Designing an antibody Fv against arginyl-tRNA synthetase

Our target is arginyl-tRNA synthetase from a Flavobacteriaceae bacterium, possibly just one domain: MLRNVSYKNDSTKNEIDGLIGNSYSFIEKIKKGGVGSGKLLITKANKEIENLLILDQNTNNCNIELRAKGIIIYFRSLLETYGLAIPYYKLVVFKVTENEYTFNIDSKFLKIKVKSENDHSFIRKIMEEKAKNTENYIP

We start from this antibody Fv: VH: DVKLQESGGGSVKLGGSLKLSCVVSGFTFSSNAMSWVRQTPEKRLELVAVIRGDGSITYYPDNVKGRFTISRDNAENTLYLQMSSLKSEDTALYYCARYKGGYGAIDYWGQGTSVTVSS VL: DIQLTQSPASLAVSLGQRATISCRASQSLTEGRKKYLHWYQHKPGQPPKLLIKYASTLVSGVPARFSGSGSGTDFTLNIHPVEEEDTATYYCQHLYYYSFTFGGGTKLEIK

Predicted structure:
């Protein structure tokens, strides 16, 4: 689910929270050792997302936030912020090269270049949370 | 002053190829997305192609996709359009166009270079 | 694909009067707080010139007699008072997401 999240919108917030869970509380964030990635470089995406990035003159960075039922990937386009919400049961992650990963949901994807071992560790943390969520999934 | 100067237009036969160039000055070229826009003989304006400032992303409408390639050389301040498999509907005045950073609108256009596709 | 329909196709206006040019979209052009519609002026023998961005924001150096308005699917360019130098074809343009479209143009002539 791709949404413009630049502005307060209760309908958009409810859709995202319903799909991937609420934002973690400050205490929960501390217990999890942080729930946000650093800046990650977008190197390729599906055409829908690339069209948002094609006119922007800034570096194509994104950051990933953990939620209880999925992740949200934030990026900017022309001074606005977009979020790609991915529930864990639809999330597919591939390591493409030593420092590149794809994050996939249905026909949408982001190819992301990481800069440090902390970035790799955060992606492993995502996969651990996905595994916990899959174990507890009840149809 | 921002300057966009197209060149490379001319007459070409159906199925032929042509490469357009646009030399730019007066701004940091690599910072701006660029496009080719054409004006048909009927005076319609049509997007032909778009390229991101760093060249990493391109876009083509369906009617030119697979036949046209937009590229840029940021070291030489030059935008290109390689056209192949040319059709009569490709006859137009071709403009080099700059997108304004932060807005997503075209703020500067060149004078255009004319392409005529004949049988 | 979003289609833009301009009306009228041509318009003849007396010097000093108001010219009103309409652009209608097949879908809403509002995303977030922005209205993704722009207006261009194209005089014969000159390159096109951006007049108005985001439906209503006048570009620096454009005379104040130009104004834009509208929301959703219906947008308007107004020129008041019309001057001789305003003889041109005017285009609306939508640029967002998957849509890179121009309207068919409106030719303005001074009586």

The site centres on a helical stretch, K47 to L55, and the following loop, with Y7, E80 and Y82 nearby. Target residues have no prefix, while H: and L: mark the binder's heavy and light chains, each numbered sequentially. None of these antibodies has been made or assayed, so every structure and binding effect is a prediction. Each round modifies the baseline, the best design so far.

Round 1. We begin with H:I57V + L:Y36F + L:F100L. The isoleucine rests against E50, L53 and I54, the tyrosine hydrogen-bonds to E80, and the phenylalanine grazes I54. Predicted affinity decreases sharply, and no reliable complex emerges. Losing the tyrosine's hydroxyl may contribute, but the swaps cannot be separated.

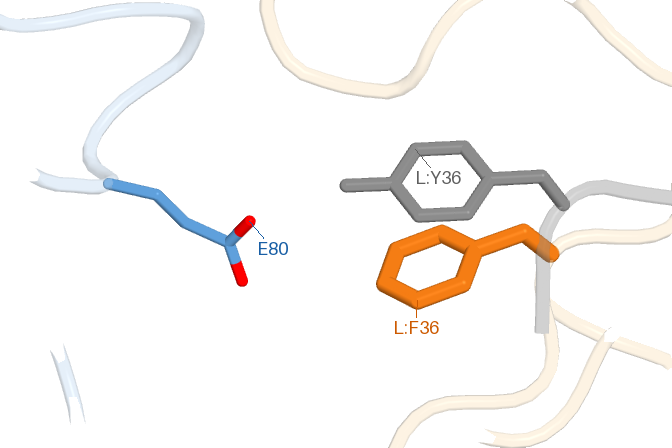
L:Y36F beside E80, with the old side chain gray, the new one orange and target residues blue. The close-ups each come from a single predicted structure, whose polar contacts are dashed; the text goes by what most predictions agree on, which may be fewer bonds.

Round 2. Next is H:R52Y + L:R33K + L:Y96F. H:R52 contacts I54 and hydrogen-bonds to N60 and the backbone of L53, D56 and N58. L:R33 meets Y7, and L:Y96 brushes Y82. This is a far poorer predicted binder, with no convincing placement. Tyrosine probably cannot reproduce arginine's spread of hydrogen bonds.

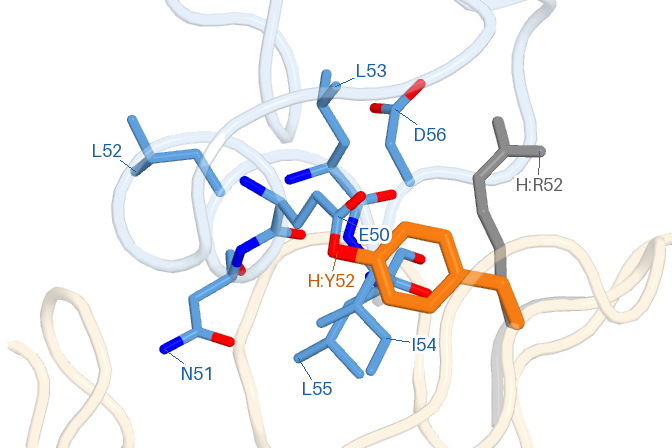
H:R52Y with target residues E50 through D56.

Round 3. Consider L:R33E + L:Y97F. The arginine leans on Y7, while the tyrosine contacts E48 and L52 and bonds through its backbone to N51. Predicted affinity is about unchanged, so the baseline stays. The glutamate finds no lasting partner, and the phenylalanine touches L2, E48, L52 and Y82. Extra ring packing may offset the lost contacts.

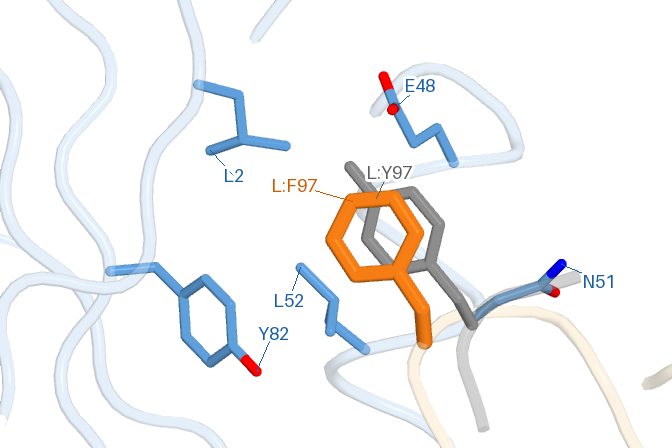
L:Y97F among L2, E48, N51, L52 and Y82.

Round 4. L:E31Y + L:G32W replaces residues with no persistent target contact. We get a large predicted loss and an uncertain binding position. Contacts don't explain it, though bulky rings might distort this loop.

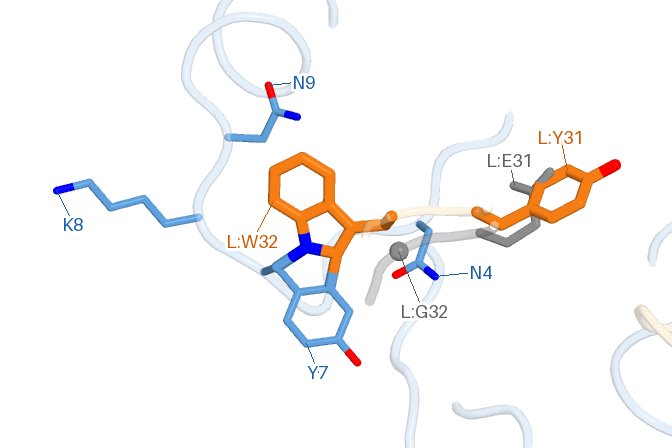
L:E31Y + L:G32W near N4, Y7, K8 and N9.

Round 5. Now take H:G101K + L:E31D + L:K34R. The glycine skims Q57, the glutamate has no regular partner, and L:K34 lies against E80. Predicted affinity increases, and all three swaps enter the baseline. L:R34 forms a salt bridge with E80, L:D31 reaches N4, and H:K101 still only skims Q57. Elsewhere, H:Y59 meets N51 and L:Y36 hydrogen-bonds to Y82. The charge pairing plausibly helps, though it is not isolated.

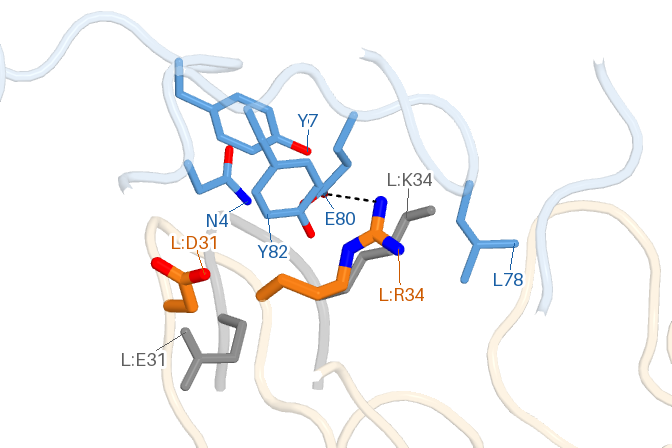
L:E31D + L:K34R with N4, Y7, E80 and Y82.

Round 6. In H:S31T + L:Y97I, the original serine brushes Q57, and the tyrosine contacts E48, L52 and Y82 while bonding to N51. The result is a predicted loss. Isoleucine keeps those interactions except Y82, and H:Y59 and L:F100 lose N51, although L:R34 gains a bond to Y7. An aromatic ring may fill this surface better.

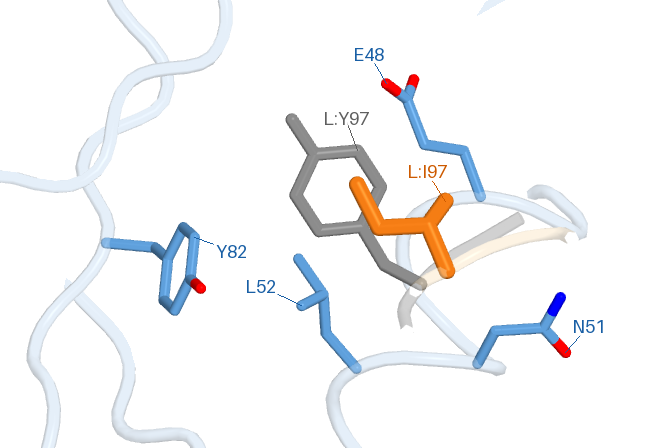
L:Y97I with E48, N51, L52 and Y82.

Round 7. H:Y59H + H:G104L changes a tyrosine lying against K47 and N51 and a glycine just reaching L55 and L78. The variant is a poorer predicted binder. Histidine only grazes K47 and I54. Leucine settles against L55 and L78, but light-chain contacts rearrange, with L:L95 losing L55 and L:Y36 losing its Y82 bond. Either the smaller ring or crowding by leucine could be responsible.

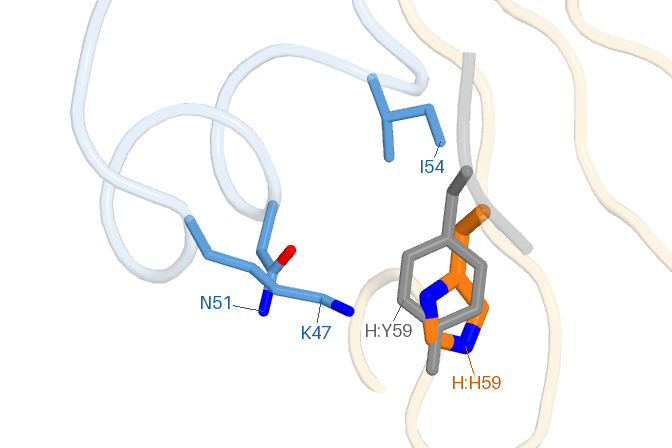
H:Y59H near K47, N51 and I54.

Round 8. With H:R52T + H:Y99F, we replace the arginine bonded to the target loop and a tyrosine contacting L55. Predicted affinity decreases steeply, and the antibody cannot be placed reliably. Threonine is probably too short to reach the arginine's partners.

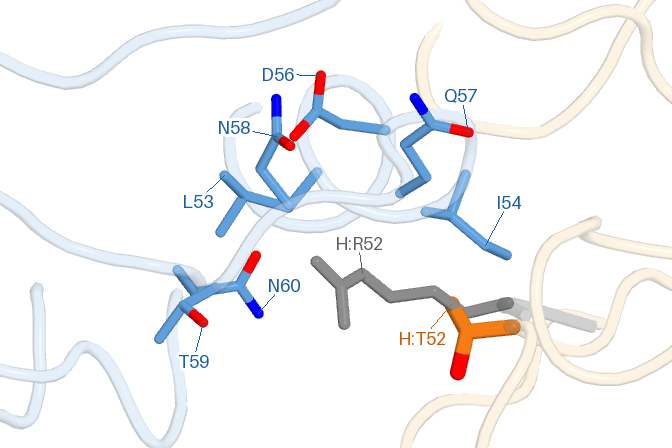
H:R52T with L53, I54 and D56 through N60.

Round 9. H:S31D + L:L29V alters a serine at the edge of Q57 and a leucine without sustained target contact. A predicted loss follows. Neither replacement adds contacts. L:D31 gains a hydrogen bond to N4, while L:Y97 loses its backbone bond to N51, perhaps because the light-chain loops shift.

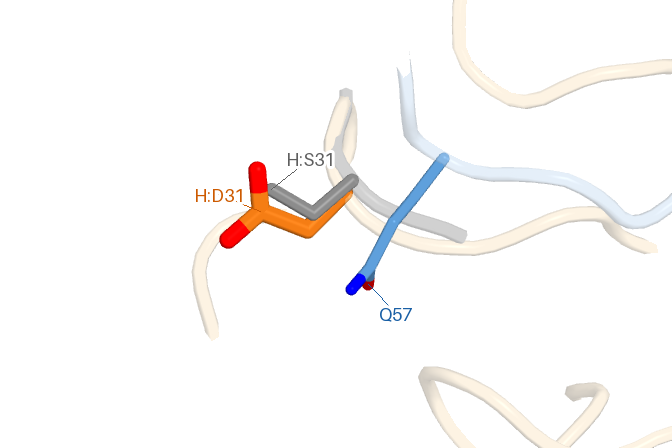
H:S31D beside Q57.

Round 10. We turn to H:A33T + H:Y59D + L:Y96D. The alanine sits against L55, H:Y59 covers K47 and N51, and L:Y96 has no stable partner. The predicted loss is large, leaving no dependable structure. Crowding near L55 and removal of aromatic packing are both possible causes.

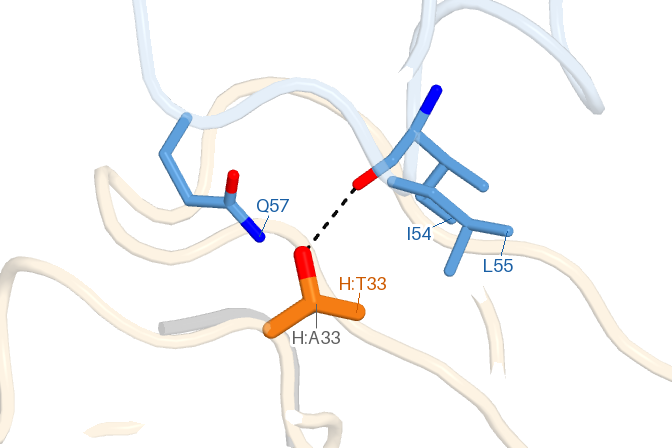
H:A33T near I54, L55 and Q57.

Round 11. Here is H:K101R + L:Y97F. The lysine lightly touches Q57, while the tyrosine meets E48, N51, L52 and Y82. Predicted affinity decreases. Yet arginine sits more closely against Q57, and phenylalanine keeps the tyrosine's partners and adds L2, so the contacts leave this result unexplained.

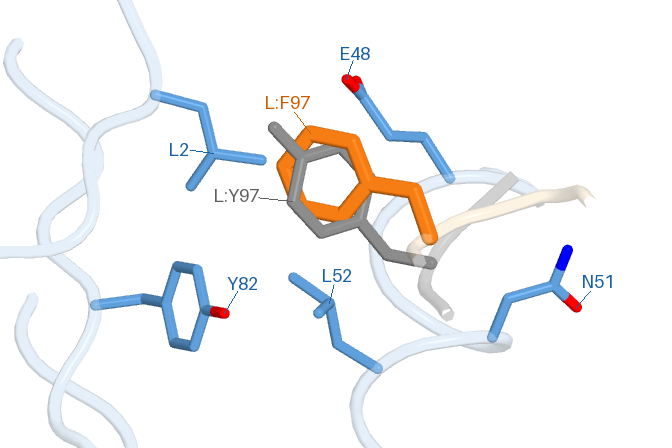
L:Y97F with L2, E48, N51, L52 and Y82.

Round 12. H:S31D + L:Y98E replaces residues that graze Q57 and N51, respectively. This is a better predicted binder and becomes the baseline. H:D31 remains marginal, while L:E98 contacts E48, despite their like charges, and bonds through its backbone to N51. L:D31 adds contact with R3, L:Y97 reaches L2, and L:Y36 bonds to N4. Better seating of the light chain may outweigh the repulsion, though neither swap is tried alone.

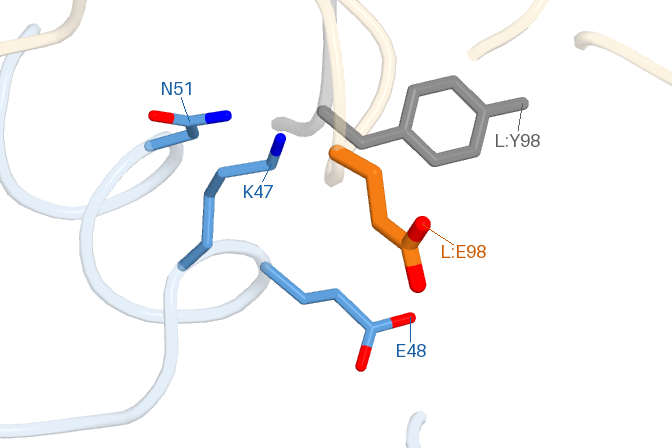
L:Y98E beside K47, E48 and N51.

Round 13. Now comes H:R52F + H:I57E + H:Y103W. The arginine bonds to the target loop, the isoleucine covers E50, L53 and I54, and the tyrosine brushes L78. We see a large predicted loss. The antibody moves elsewhere, with H:F52 against a patch around F26 and I30, and H:E57 bonded to the backbone of V35 and G36. Losing hydrogen bonds and nonpolar packing together probably disfavors the original site.

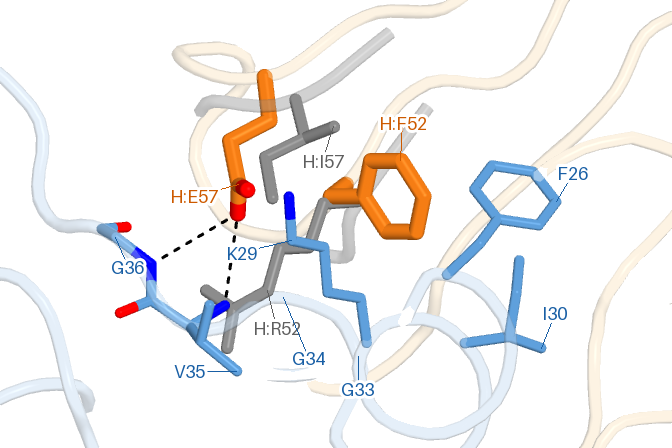
H:R52F + H:I57E with F26, K29, I30 and G33 through G36.

Round 14. H:R52M + H:G53N + H:Y59T changes that same arginine, a glycine whose backbone bonds to Q57, and the tyrosine against K47 and N51. It is a much poorer predicted binder, with no clear docking arrangement. Methionine has length but no side-chain hydrogen-bond donors, which may be part of the reason.

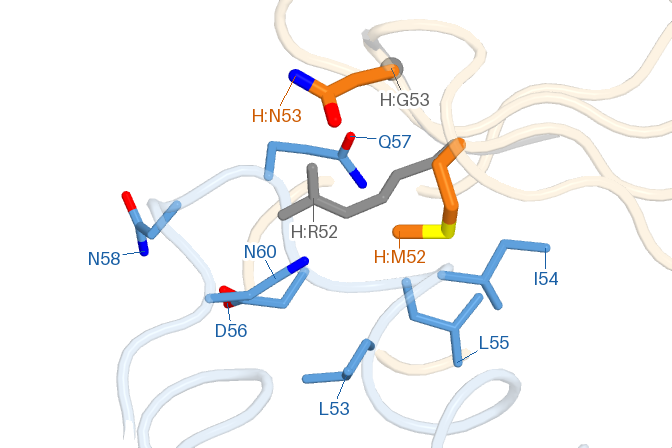
H:R52M + H:G53N with L53 through N58, and N60.

Round 15. In H:D31N + H:G104N + L:F100M, the aspartate skims Q57, the glycine skims L55 and L78, and the phenylalanine presses against N51 and I54. Predicted affinity decreases greatly. The asparagines remain peripheral, and methionine keeps only N51. H:K101 moves against Q57, but H:G53 loses its bond there and L:Y97 loses Y82. Reduced packing around I54 is a plausible contributor.

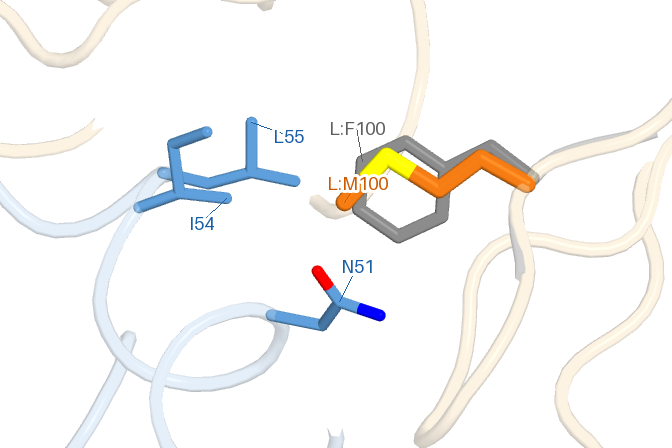
L:F100M near N51, I54 and L55.

Round 16. H:R52K + H:G102S exchanges the loop-bonding arginine and a glycine that just reaches L78. The outcome is a large predicted loss. Lysine retains I54 and N60 but loses the bonds to the target backbone, while serine makes only glancing contacts. H:G53 and L:E98 also lose their backbone bonds. Positive charge alone seems insufficient at H:52.

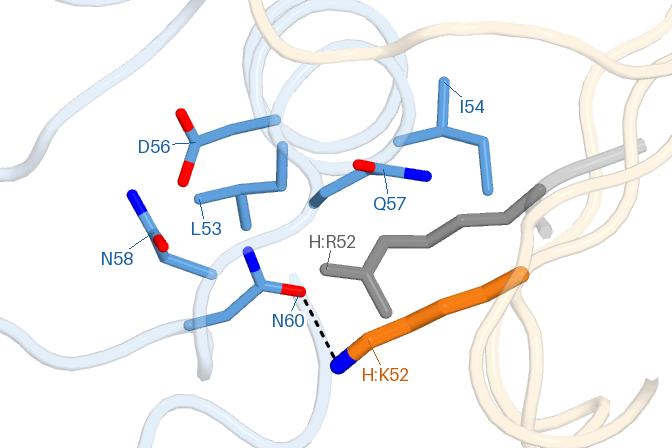
H:R52K with L53, I54, D56, Q57, N58 and N60.

Round 17. Take H:T58M + L:F100K, where the threonine grazes I54 and the phenylalanine rests on N51 and I54. This is a far poorer predicted binder. Methionine stays marginal, and lysine bonds to the N51 backbone but gives up the ring's packing. H:K101 again meets Q57 as H:G53 loses its bond. A charge probably suits the surroundings of I54 poorly.

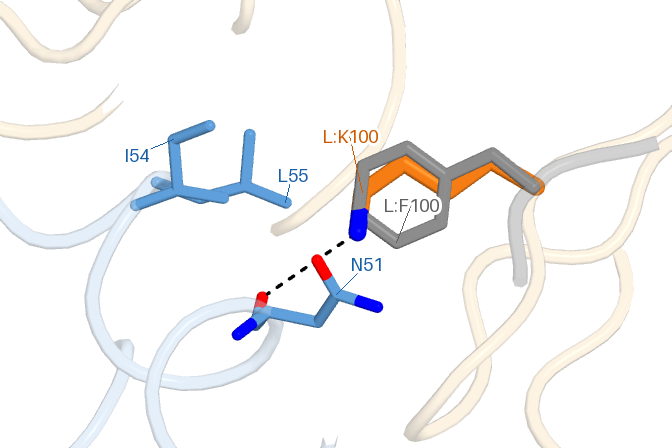
L:F100K beside N51, I54 and L55.

The best design is therefore that of round 12, a far better predicted binder than the start, with a confidently modelled interface. It carries H:S31D + H:G101K + L:E31D + L:K34R + L:Y98E: VH: DVKLQESGGGSVKLGGSLKLSCVVSGFTFSDNAMSWVRQTPEKRLELVAVIRGDGSITYYPDNVKGRFTISRDNAENTLYLQMSSLKSEDTALYYCARYKKGYGAIDYWGQGTSVTVSS VL: DIQLTQSPASLAVSLGQRATISCRASQSLTDGRRKYLHWYQHKPGQPPKLLIKYASTLVSGVPARFSGSGSGTDFTLNIHPVEEEDTATYYCQHLYYESFTFGGGTKLEIK

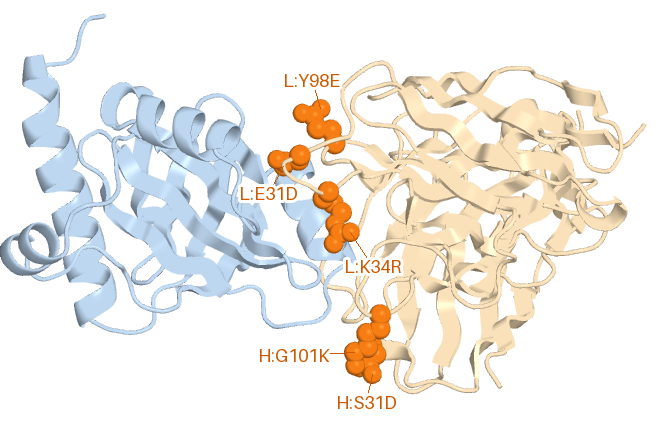
The final complex, with the target pale blue, the binder pale orange and side chains that differ from the start as orange spheres.

So what does this target want? Because the swaps come in groups, individual preferences remain inferences. The predictions favor arginine at H:52, bonding to the backbone where the helix ends. They favor nonpolar and aromatic packing around I54 and L55, supplied by H:A33, H:V50, H:I57, H:Y99 and L:F100, with tyrosines at H:59 and L:97 along the helix.

Toward the strands, they favor arginine at L:34 for E80, aspartate at L:31 for R3 and N4, and tyrosine at L:36 for hydrogen bonds to N4 and Y82. Backbone bonds from L:97 and L:98 to N51 complete the modelled interface, with glutamate accommodated at L:98.

The predictions argue against replacing H:R52, even with lysine, giving up the phenylalanine at L:100 or tyrosine at H:59, and enlarging the glycines at L:32 or H:104.